An aspartate sits among the methionines of a helix in the target, the copper homeostasis protein CutC homolog of Strongyloidea, placing a charge beside a largely hydrophobic strand.

Target sequence: MIRPRSGDFIYTGDEIDVMLEDLRAMKGIGVTGFVFGVLNSSGALDEANCCRLIQAARPLRCTLHRAFDLVKDWKTALELAAKLGFKAILTSGQAATAMDGARRLKKMQEAAEDRLQIMAGPLKLT

Starting minibinder, 80 residues: GEDDVVFKEDDEGEDEFVVDVELLSSNPSTIRAIVRRLREIKEENPDKDPVVVEFSFEDTGRTYYLVEFNDGSLFFVIDA

Folding the sequences together gives this model.
């Protein structure tokens, strides 16, 4: 079995199928929610595969992880994430200084309004 | 069952689970063992918020995480 690639978050159909199986197993044990992200080769969220994962997770909460930091257009990605049903986005702020990161996070939360939460600071995730 | 999971603690005290199953869906006792150990770690470390546990699959090297917060919420991170 080929390991799903990390780092660019572009997955094959077989990799998505494995992710779905493991998601369903963890859903059955009673986790609170899931954290994931899938991108396409255009630098945007993979709408179809994110939808598959979110639908499989219902009614549990889904958080878009650090893949968001790799999108070309964060505003478009944020709107799509809200439409798809993500309840939170983890982002580093994508800035060289803490002040610039804080301003970007503020703009992201303003754009999100009450549809989803913008969360700063990485979980210990690689 | 539980024999499918190797629990490790490295010299720095980080907990890592190695599983030798292909899919979690076929191995519910493996899932229960991982979650039970995570809850023990959280109870032993109430000042850590959150506690993060990495687990990897022996045959493929896939890596996932479980994250438990002080409020009891538990998240499964699909990052493989």
């Amino acid at each position: 079995m080929i390991r799903p690639r990390s780092g660019d978050f572009i997955y094959t159909g077989d990799e998505i199928d494995v992710m779905l199986e493991d998601l369903r197993a963890m859903k059955g044990i009673g986790v609170t929610g899931f954290v994931f992200g899938v991108l396409n080769s255009s630098g945007a969220l993979d709408e179809a595969n994110c939808c598959r994962l979110i639908q499989a997770a219902r009614p549990l909460r889904c958080t878009l992880h650090r893949a968001f930091d790799l999108v070309k257009d964060w505003k478009t990605a944020l709107e799509l994430a809200a439409k798809l049903g993500f309840k939170a986005i983890l982002t580093s702020g994508q800035a060289a200084t803490a002040m610039d990161g804080a301003r970007r996070l503020k703009k992201m939360q303003e754009a999100a309004e009450d549809r989803l939460q913008i969360m700063a600071g990485p979980l210990k995730l690689t | 069952g539980e024999d499918d999971v190797v629990f490790k603690e490295d010299d720095e005290g980080e907990d890592e689970f190695v599983v030798d199953v292909e899919l979690l869906s076929s191995n519910p006792s493996t899932i229960r063992a991982i979650v039970r150990r995570l809850r023990e770690i959280k109870e032993e470390n109430p000042d850590k918020d959150p506690v993060v546990v990495e687990f990897s699959f022996e045959d493929t090297g896939r890596t996932y995480y479980l994250v438990e917060f002080n409020d009891g919420s538990l998240f499964f991170v699909i990052d493989a």

All structures and binding outcomes here are predictions from a modeled interface, not measurements.

The binder's fifth strand pairs with the target backbone at Thr32, Gly33 and Val35, while its fourth strand reaches the aspartate, Asp22. Each step makes substitutions in the parent sequence, the best design so far.

Step 1 is E22F+L24N+G61V. Of the original residues, only loop residue Leu24 makes steady contact, against target Asp22 and Met26. With these substitutions, the binder is expected to bind less tightly. It shifts, Asn24 and Phe22 hold no contact, and Val61 only grazes target Glu15. Losing the leucine's packing may contribute.

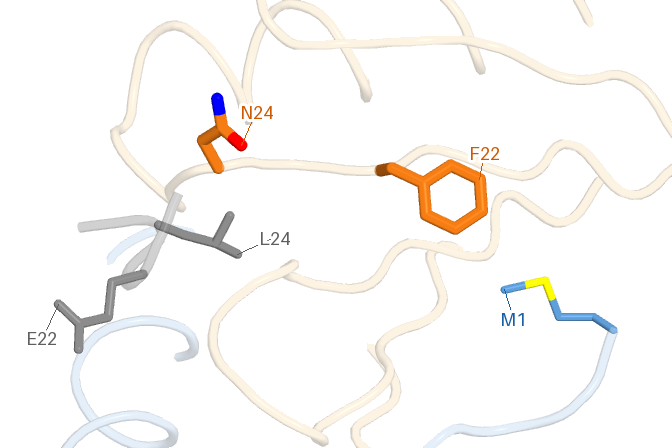
L24N and E22F with target Met1, the old binder overlaid on the new pose, showing old side chains in gray, new ones in orange and target residues in blue. Here and below, any dashes link polar atoms that lie close in one sampled model; a bond that most other predictions lack is treated as absent in the text.

For step 2, consider P28K+D79N. Helical Pro28 has no steady partner, while Asp79, in the tail, hydrogen-bonds to target His65 and forms a salt bridge with Arg66. Relative to the parent sequence, predicted affinity is lowered. In a shifted pose, Lys28 meets target Ile29 and Asn79 adds target Tyr11, Met19 and Phe36, but the salt bridge is gone. The added contacts apparently do not compensate.

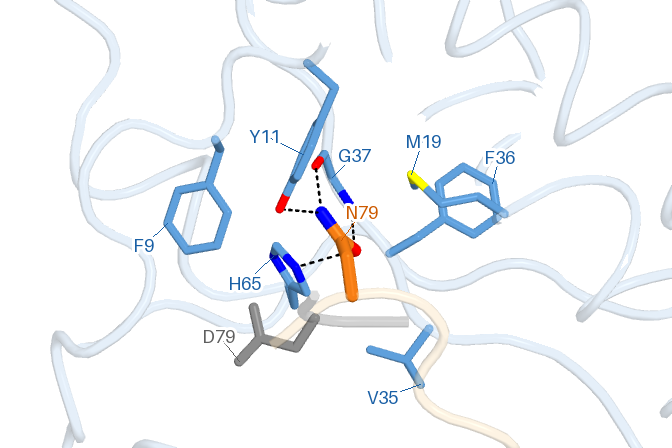
D79N among target Tyr11, Met19, Phe36 and His65.

Step 3, F75A+F76S+I78V, alters the fifth strand. Phe75 lies along target Thr32, Gly33 and Val35; Phe76 nestles among target Asp22, Leu23, Met26 and Phe34; Ile78 meets target Met19 and Phe36. The combination is expected to weaken binding greatly. No reliable complex emerges, probably because three smaller side chains bury much less hydrophobic surface.

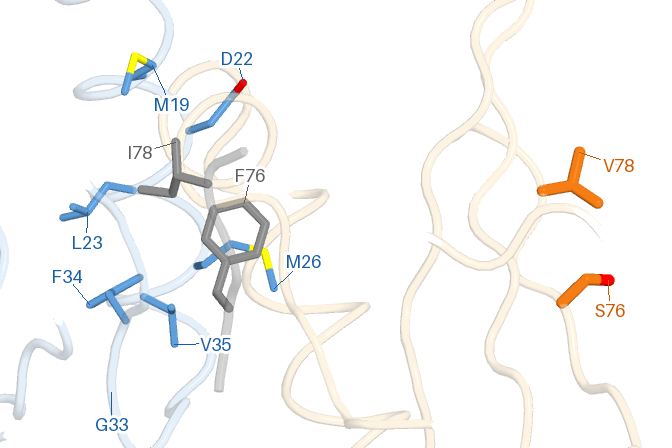
F76S and I78V overlaid on the earlier pose, with target Met19, Leu23, Met26 and Phe34.

Step 4 is L24F+S25A+L74F. Leu24 rests on the target helix, Ser25 brushes it, and Leu74, in the fifth strand, touches target Val31. The variant's predicted affinity sinks far below that of the parent sequence. The binder moves, both loop positions disengage, and Phe74 loses target Val31 and the backbone bond to Gly33. The rings may be too bulky for these leucine sites.

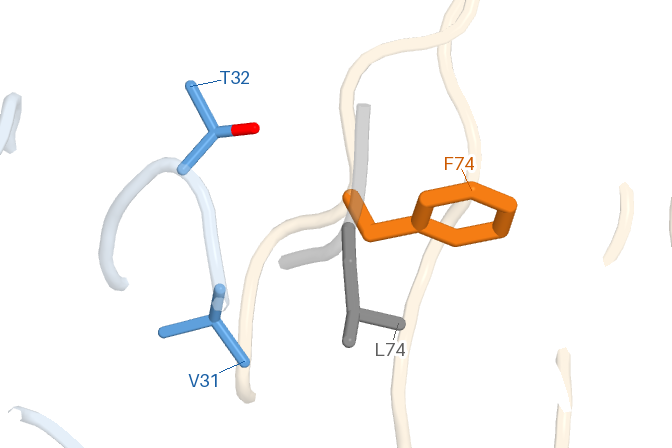
L74F beside target Val31 and Thr32.

Step 5, S25K+T63A+Y64H, changes that loop serine and two fourth-strand residues: Thr63, without steady contact, and Tyr64, which hydrogen-bonds to target Asp22. With these substitutions, the binder is expected to bind less tightly. His64 scarcely reaches the aspartate, and in the altered pose binder Arg62 leaves it for target Glu15. Histidine is plausibly too short to replace the tyrosine's bond.

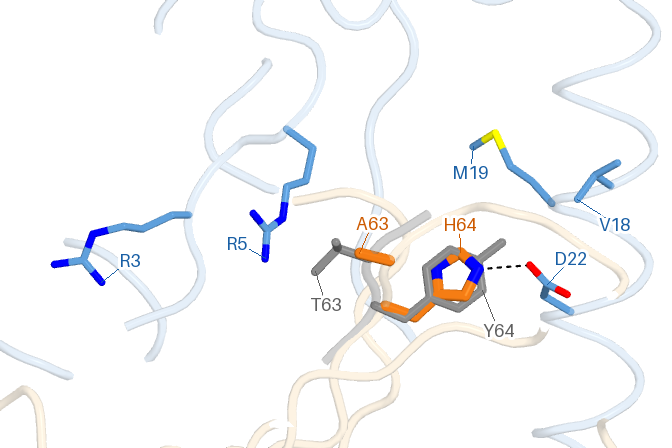
Y64H and T63A with target Val18, Met19 and Asp22.

Step 6 is L24V+F76Y+A80M. Leu24 and Phe76 both touch target Asp22 and Met26, and the backbone of terminal Ala80 bonds to target Tyr11. The set is expected to weaken binding severely. The binder finds no dependable placement. Burying a hydroxyl at position 76 could be costly, although the three effects cannot be separated.

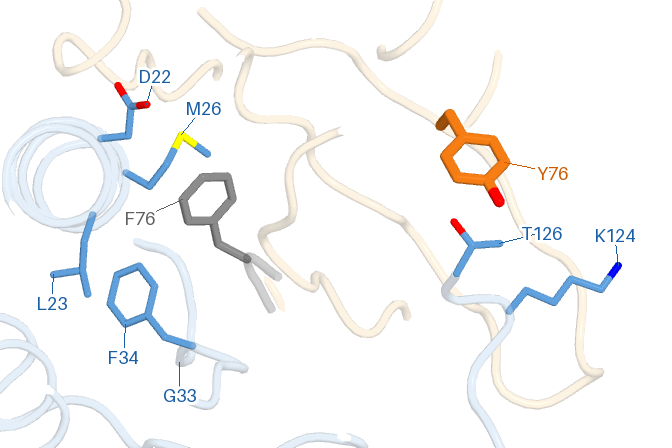
F76Y overlaid on the earlier pose, with target Leu23, Met26 and Phe34.

For step 7, consider F75P+I78M, replacing residues that touch target Val35 and Phe36, respectively. Predicted affinity is sharply lowered, and the bound arrangement is uncertain. Proline lacks an amide hydrogen and suits strands poorly, so it may distort the pairing edge.

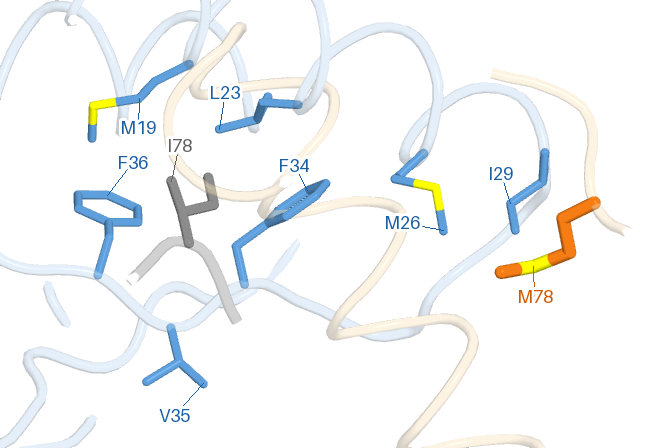
I78M overlaid on the earlier pose, with target Met19, Phe34 and Phe36.

Step 8 is Y65P+S73D+F76D. Tyr65, in the fourth strand, touches target Leu125; Ser73, in the fifth, touches target Thr32; Phe76 lies between the target's helix and strand. These substitutions are expected to weaken binding greatly. No credible complex results. Likely causes include another strand proline and a carboxylate placed in hydrophobic surroundings near target Asp22.

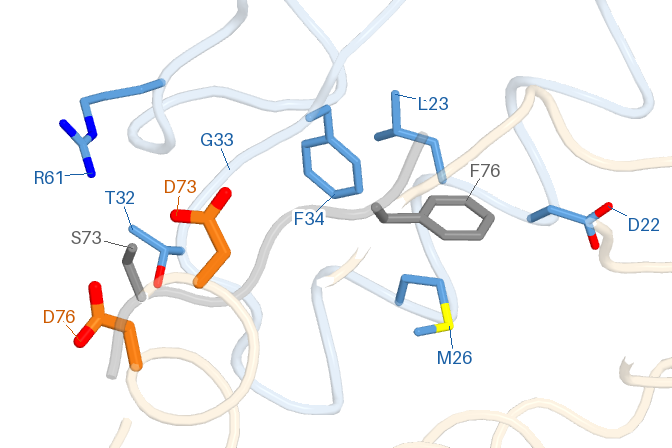
F76D and S73D overlaid on the earlier pose, with target Asp22, Met26 and Thr32.

Step 9, L23F+F76Y, changes the same phenylalanine along with the binder's loop residue Leu23, which skims target Val18, Glu21 and Asp22. The variant's modeled affinity falls far below that of the parent sequence. Again no pose is trustworthy, adding to the suspicion that the hydroxyl fits poorly.

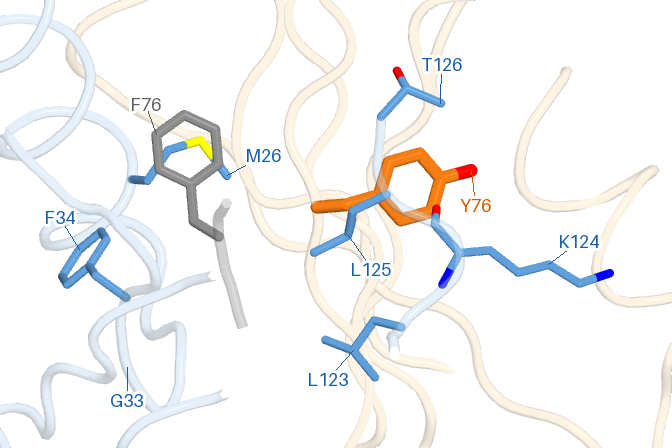
F76Y overlaid on the earlier pose, with target Met26, Gly33 and Phe34.

Step 10 is E22V+F76Y+V77M. Binder Glu22 has no steady partner, Phe76 occupies its hydrophobic pocket, and neighboring Val77 touches target Val35 and Leu125. With these substitutions, the binder is expected to bind much less tightly. In a displaced pose, Tyr76 keeps its backbone bonds but trades target Asp22 and Leu23 for Val31, and Met77 loses target Leu125. The ring seems unable to sit as phenylalanine does.

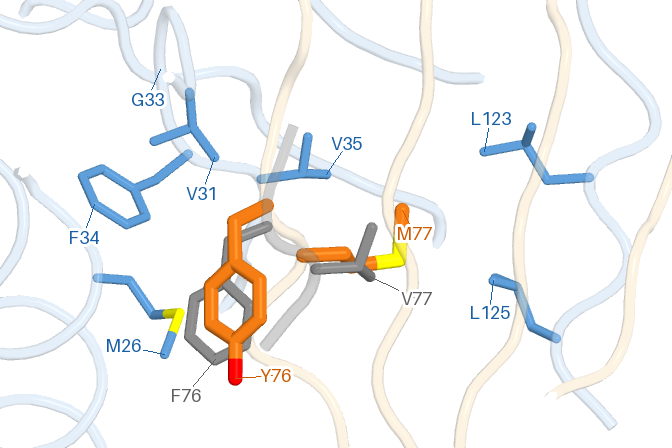
F76Y and V77M with target Met26, Val31, Phe34 and Val35.

For step 11, consider L66F+S73Y. Leu66 reaches target Met26 from the fourth strand, and Ser73 lies against target Thr32. Computed affinity is greatly lowered. With no reliable pose to inspect, crowding by the two larger side chains is only a possibility.

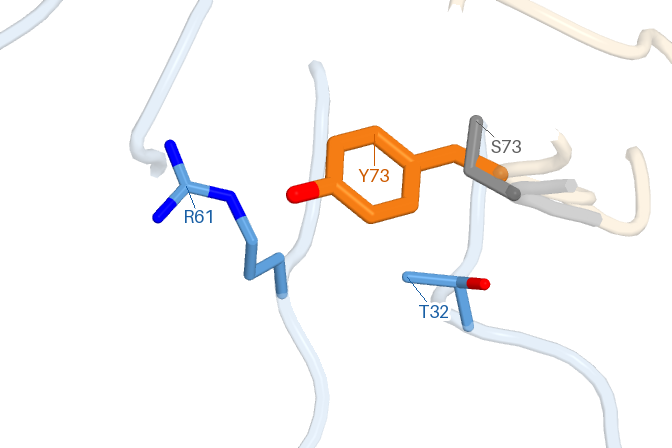
S73Y with target Thr32 and Arg61.

Step 12 is Y65M+D79E+A80E. Tyr65 contacts target Leu125, while Asp79 and Ala80 tie the tail to target His65, Arg66 and Tyr11. The combination is expected to weaken binding. The binder shifts, Met65 only brushes target Leu123, and Glu80 retains its backbone bond. Glu79 keeps the salt bridge but loses target His65, suggesting that preserving charge is not enough.

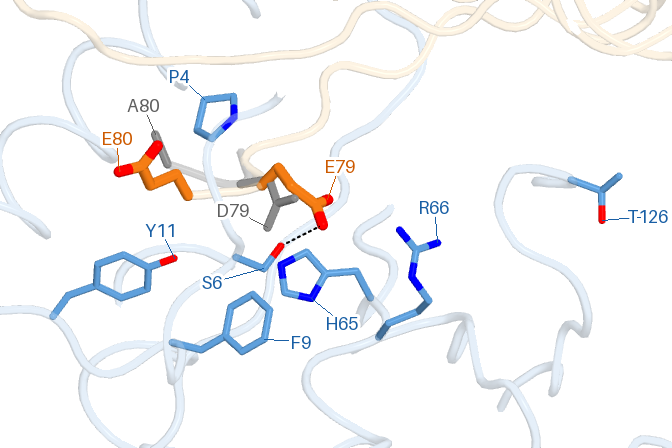
D79E and A80E with target Tyr11, His65 and Arg66.

Step 13 applies D59K+R62L+D79Q to what is still the starting design. Loop residue Asp59 has no steady contact; Arg62, in the fourth strand, touches target Val18 and pairs with Asp22; Asp79 pairs with target Arg66. The variant's predicted affinity rises above that of the parent sequence, and all three substitutions are carried forward. Leu62 lies against target Val18 and Met19, Gln79 rests on target Tyr11 with a backbone bond to His65, and Lys59 stays free. The new packing may outweigh two lost salt bridges, which often contribute little when exposed to water.

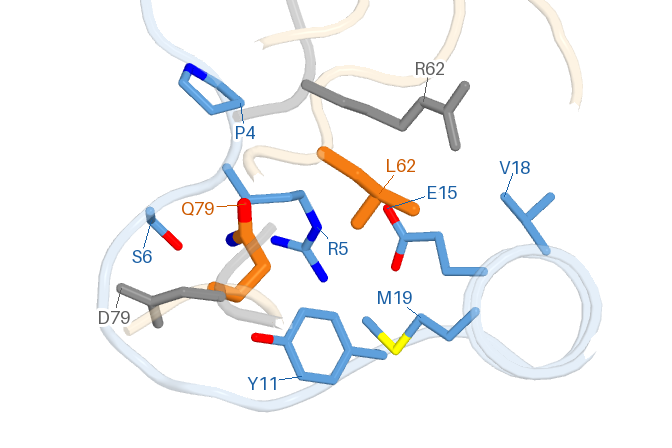
D79Q and R62L with target Tyr11, Val18 and Met19.

Step 14 makes F76Y+V77M in the new parent sequence, where Phe76 fills its pocket and Val77 touches target Val35. With this pair, the binder is expected to bind far less tightly. No convincing complex forms. Every variant containing Tyr76 has fared badly, which implicates the hydroxyl without isolating it.

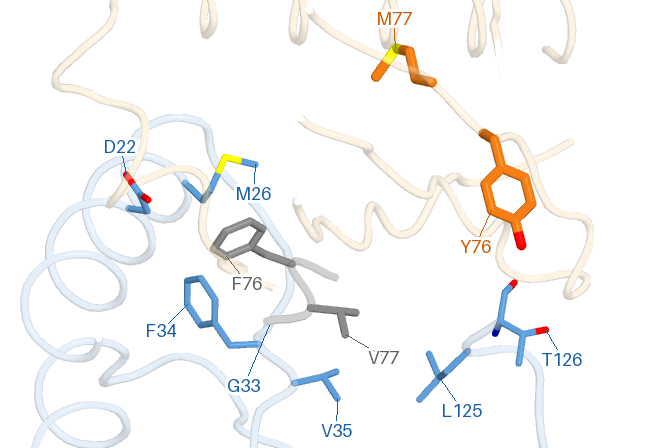
F76Y and V77M overlaid on the earlier pose, with target Met26, Phe34 and Val35.

For step 15, consider E16P+F57Y. Loop residue Glu16 makes no lasting contact, and Phe57, in the third strand, just reaches target Asp22. Predicted affinity is raised, and both substitutions join the parent sequence. Tyr57 hydrogen-bonds to target Asp22 and leans on Val18, while binder Leu24 and Leu62 release those respective residues and Gln79 gains target Phe9. The new hydrogen bond is a likely contributor, though Pro16, still without contact, might help by stiffening its loop.

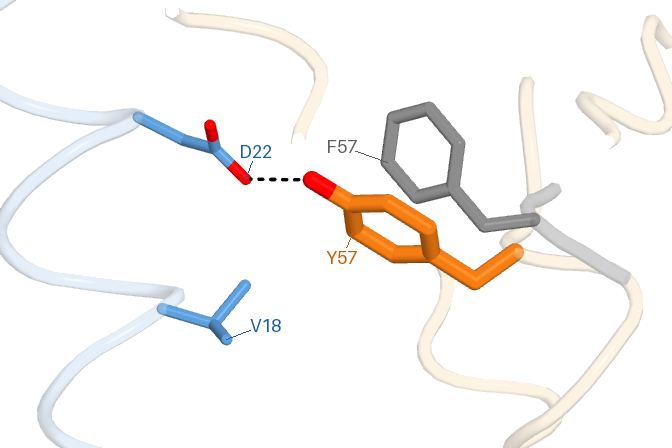
F57Y beside target Val18 and Asp22.

Step 16 is V67I+Q79N+A80V. Fourth-strand Val67 grazes target Leu123 and Leu125, Gln79 rests on target Phe9 and Tyr11, and the Ala80 backbone bonds to target Arg66. The set is expected to weaken binding greatly. Ile67 has no steady contact, Val80 loses the backbone bond, and Asn79 bonds to target Tyr11 but loses Phe9. A poorly seated tail may be responsible, along with binder Ser25 leaving the target helix.

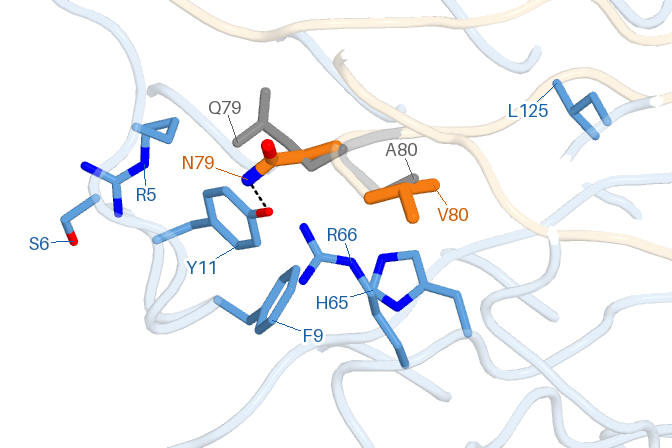
Q79N and A80V with target Phe9, Tyr11, His65 and Arg66.

Step 17 is P28K+L74I. Pro28 has no steady partner, while Leu74 touches target Val31 and pairs with Thr32 and Gly33. The variant's predicted affinity sinks below that of the parent sequence. Lys28 reaches target Ala25 and Ile29 in a shifted pose, and Ile74 loses target Val31 and Gly33. As with Phe74, replacing this leucine may loosen the strand pairing, though the lysine could also contribute.

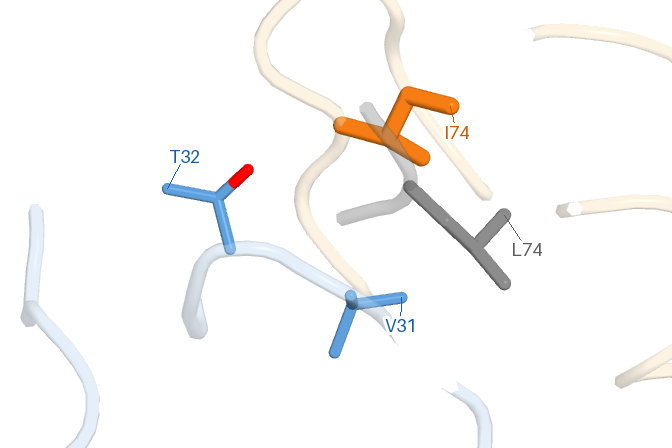
L74I beside target Val31 and Thr32.

The best design by prediction comes from step 15 and carries E16P+F57Y+D59K+R62L+D79Q.

Final sequence: GEDDVVFKEDDEGEDPFVVDVELLSSNPSTIRAIVRRLREIKEENPDKDPVVVEFSYEKTGLTYYLVEFNDGSLFFVIQA

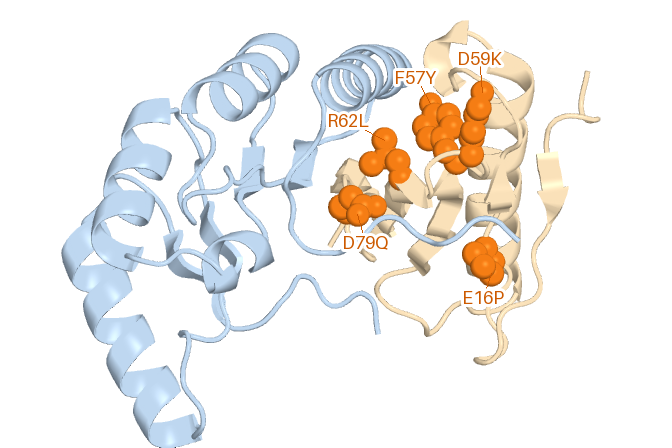
The final complex, with the target pale blue, the binder pale orange and side chains that differ from the start as orange spheres.

The predictions favor a binder strand that pairs with target Thr32, Gly33 and Val35 and presents closely fitted hydrophobic side chains: Leu74, Phe75, Phe76, Val77 and Ile78. Against the helix, they favor tyrosines at binder positions 57 and 64 donating hydrogen bonds to target Asp22, with leucine at 62 covering target Met19. In the tail, they favor Gln79 against target Phe9 and Tyr11, followed by a small Ala80.

Because the substitutions come in groups, individual preferences remain inferences. The predictions argue against tyrosine, serine or aspartate at binder position 76, proline in the interface strands, replacing Leu74, aromatic bulk at 66 and 73 together, and shrinking the hydrophobic side chains of the pairing strand.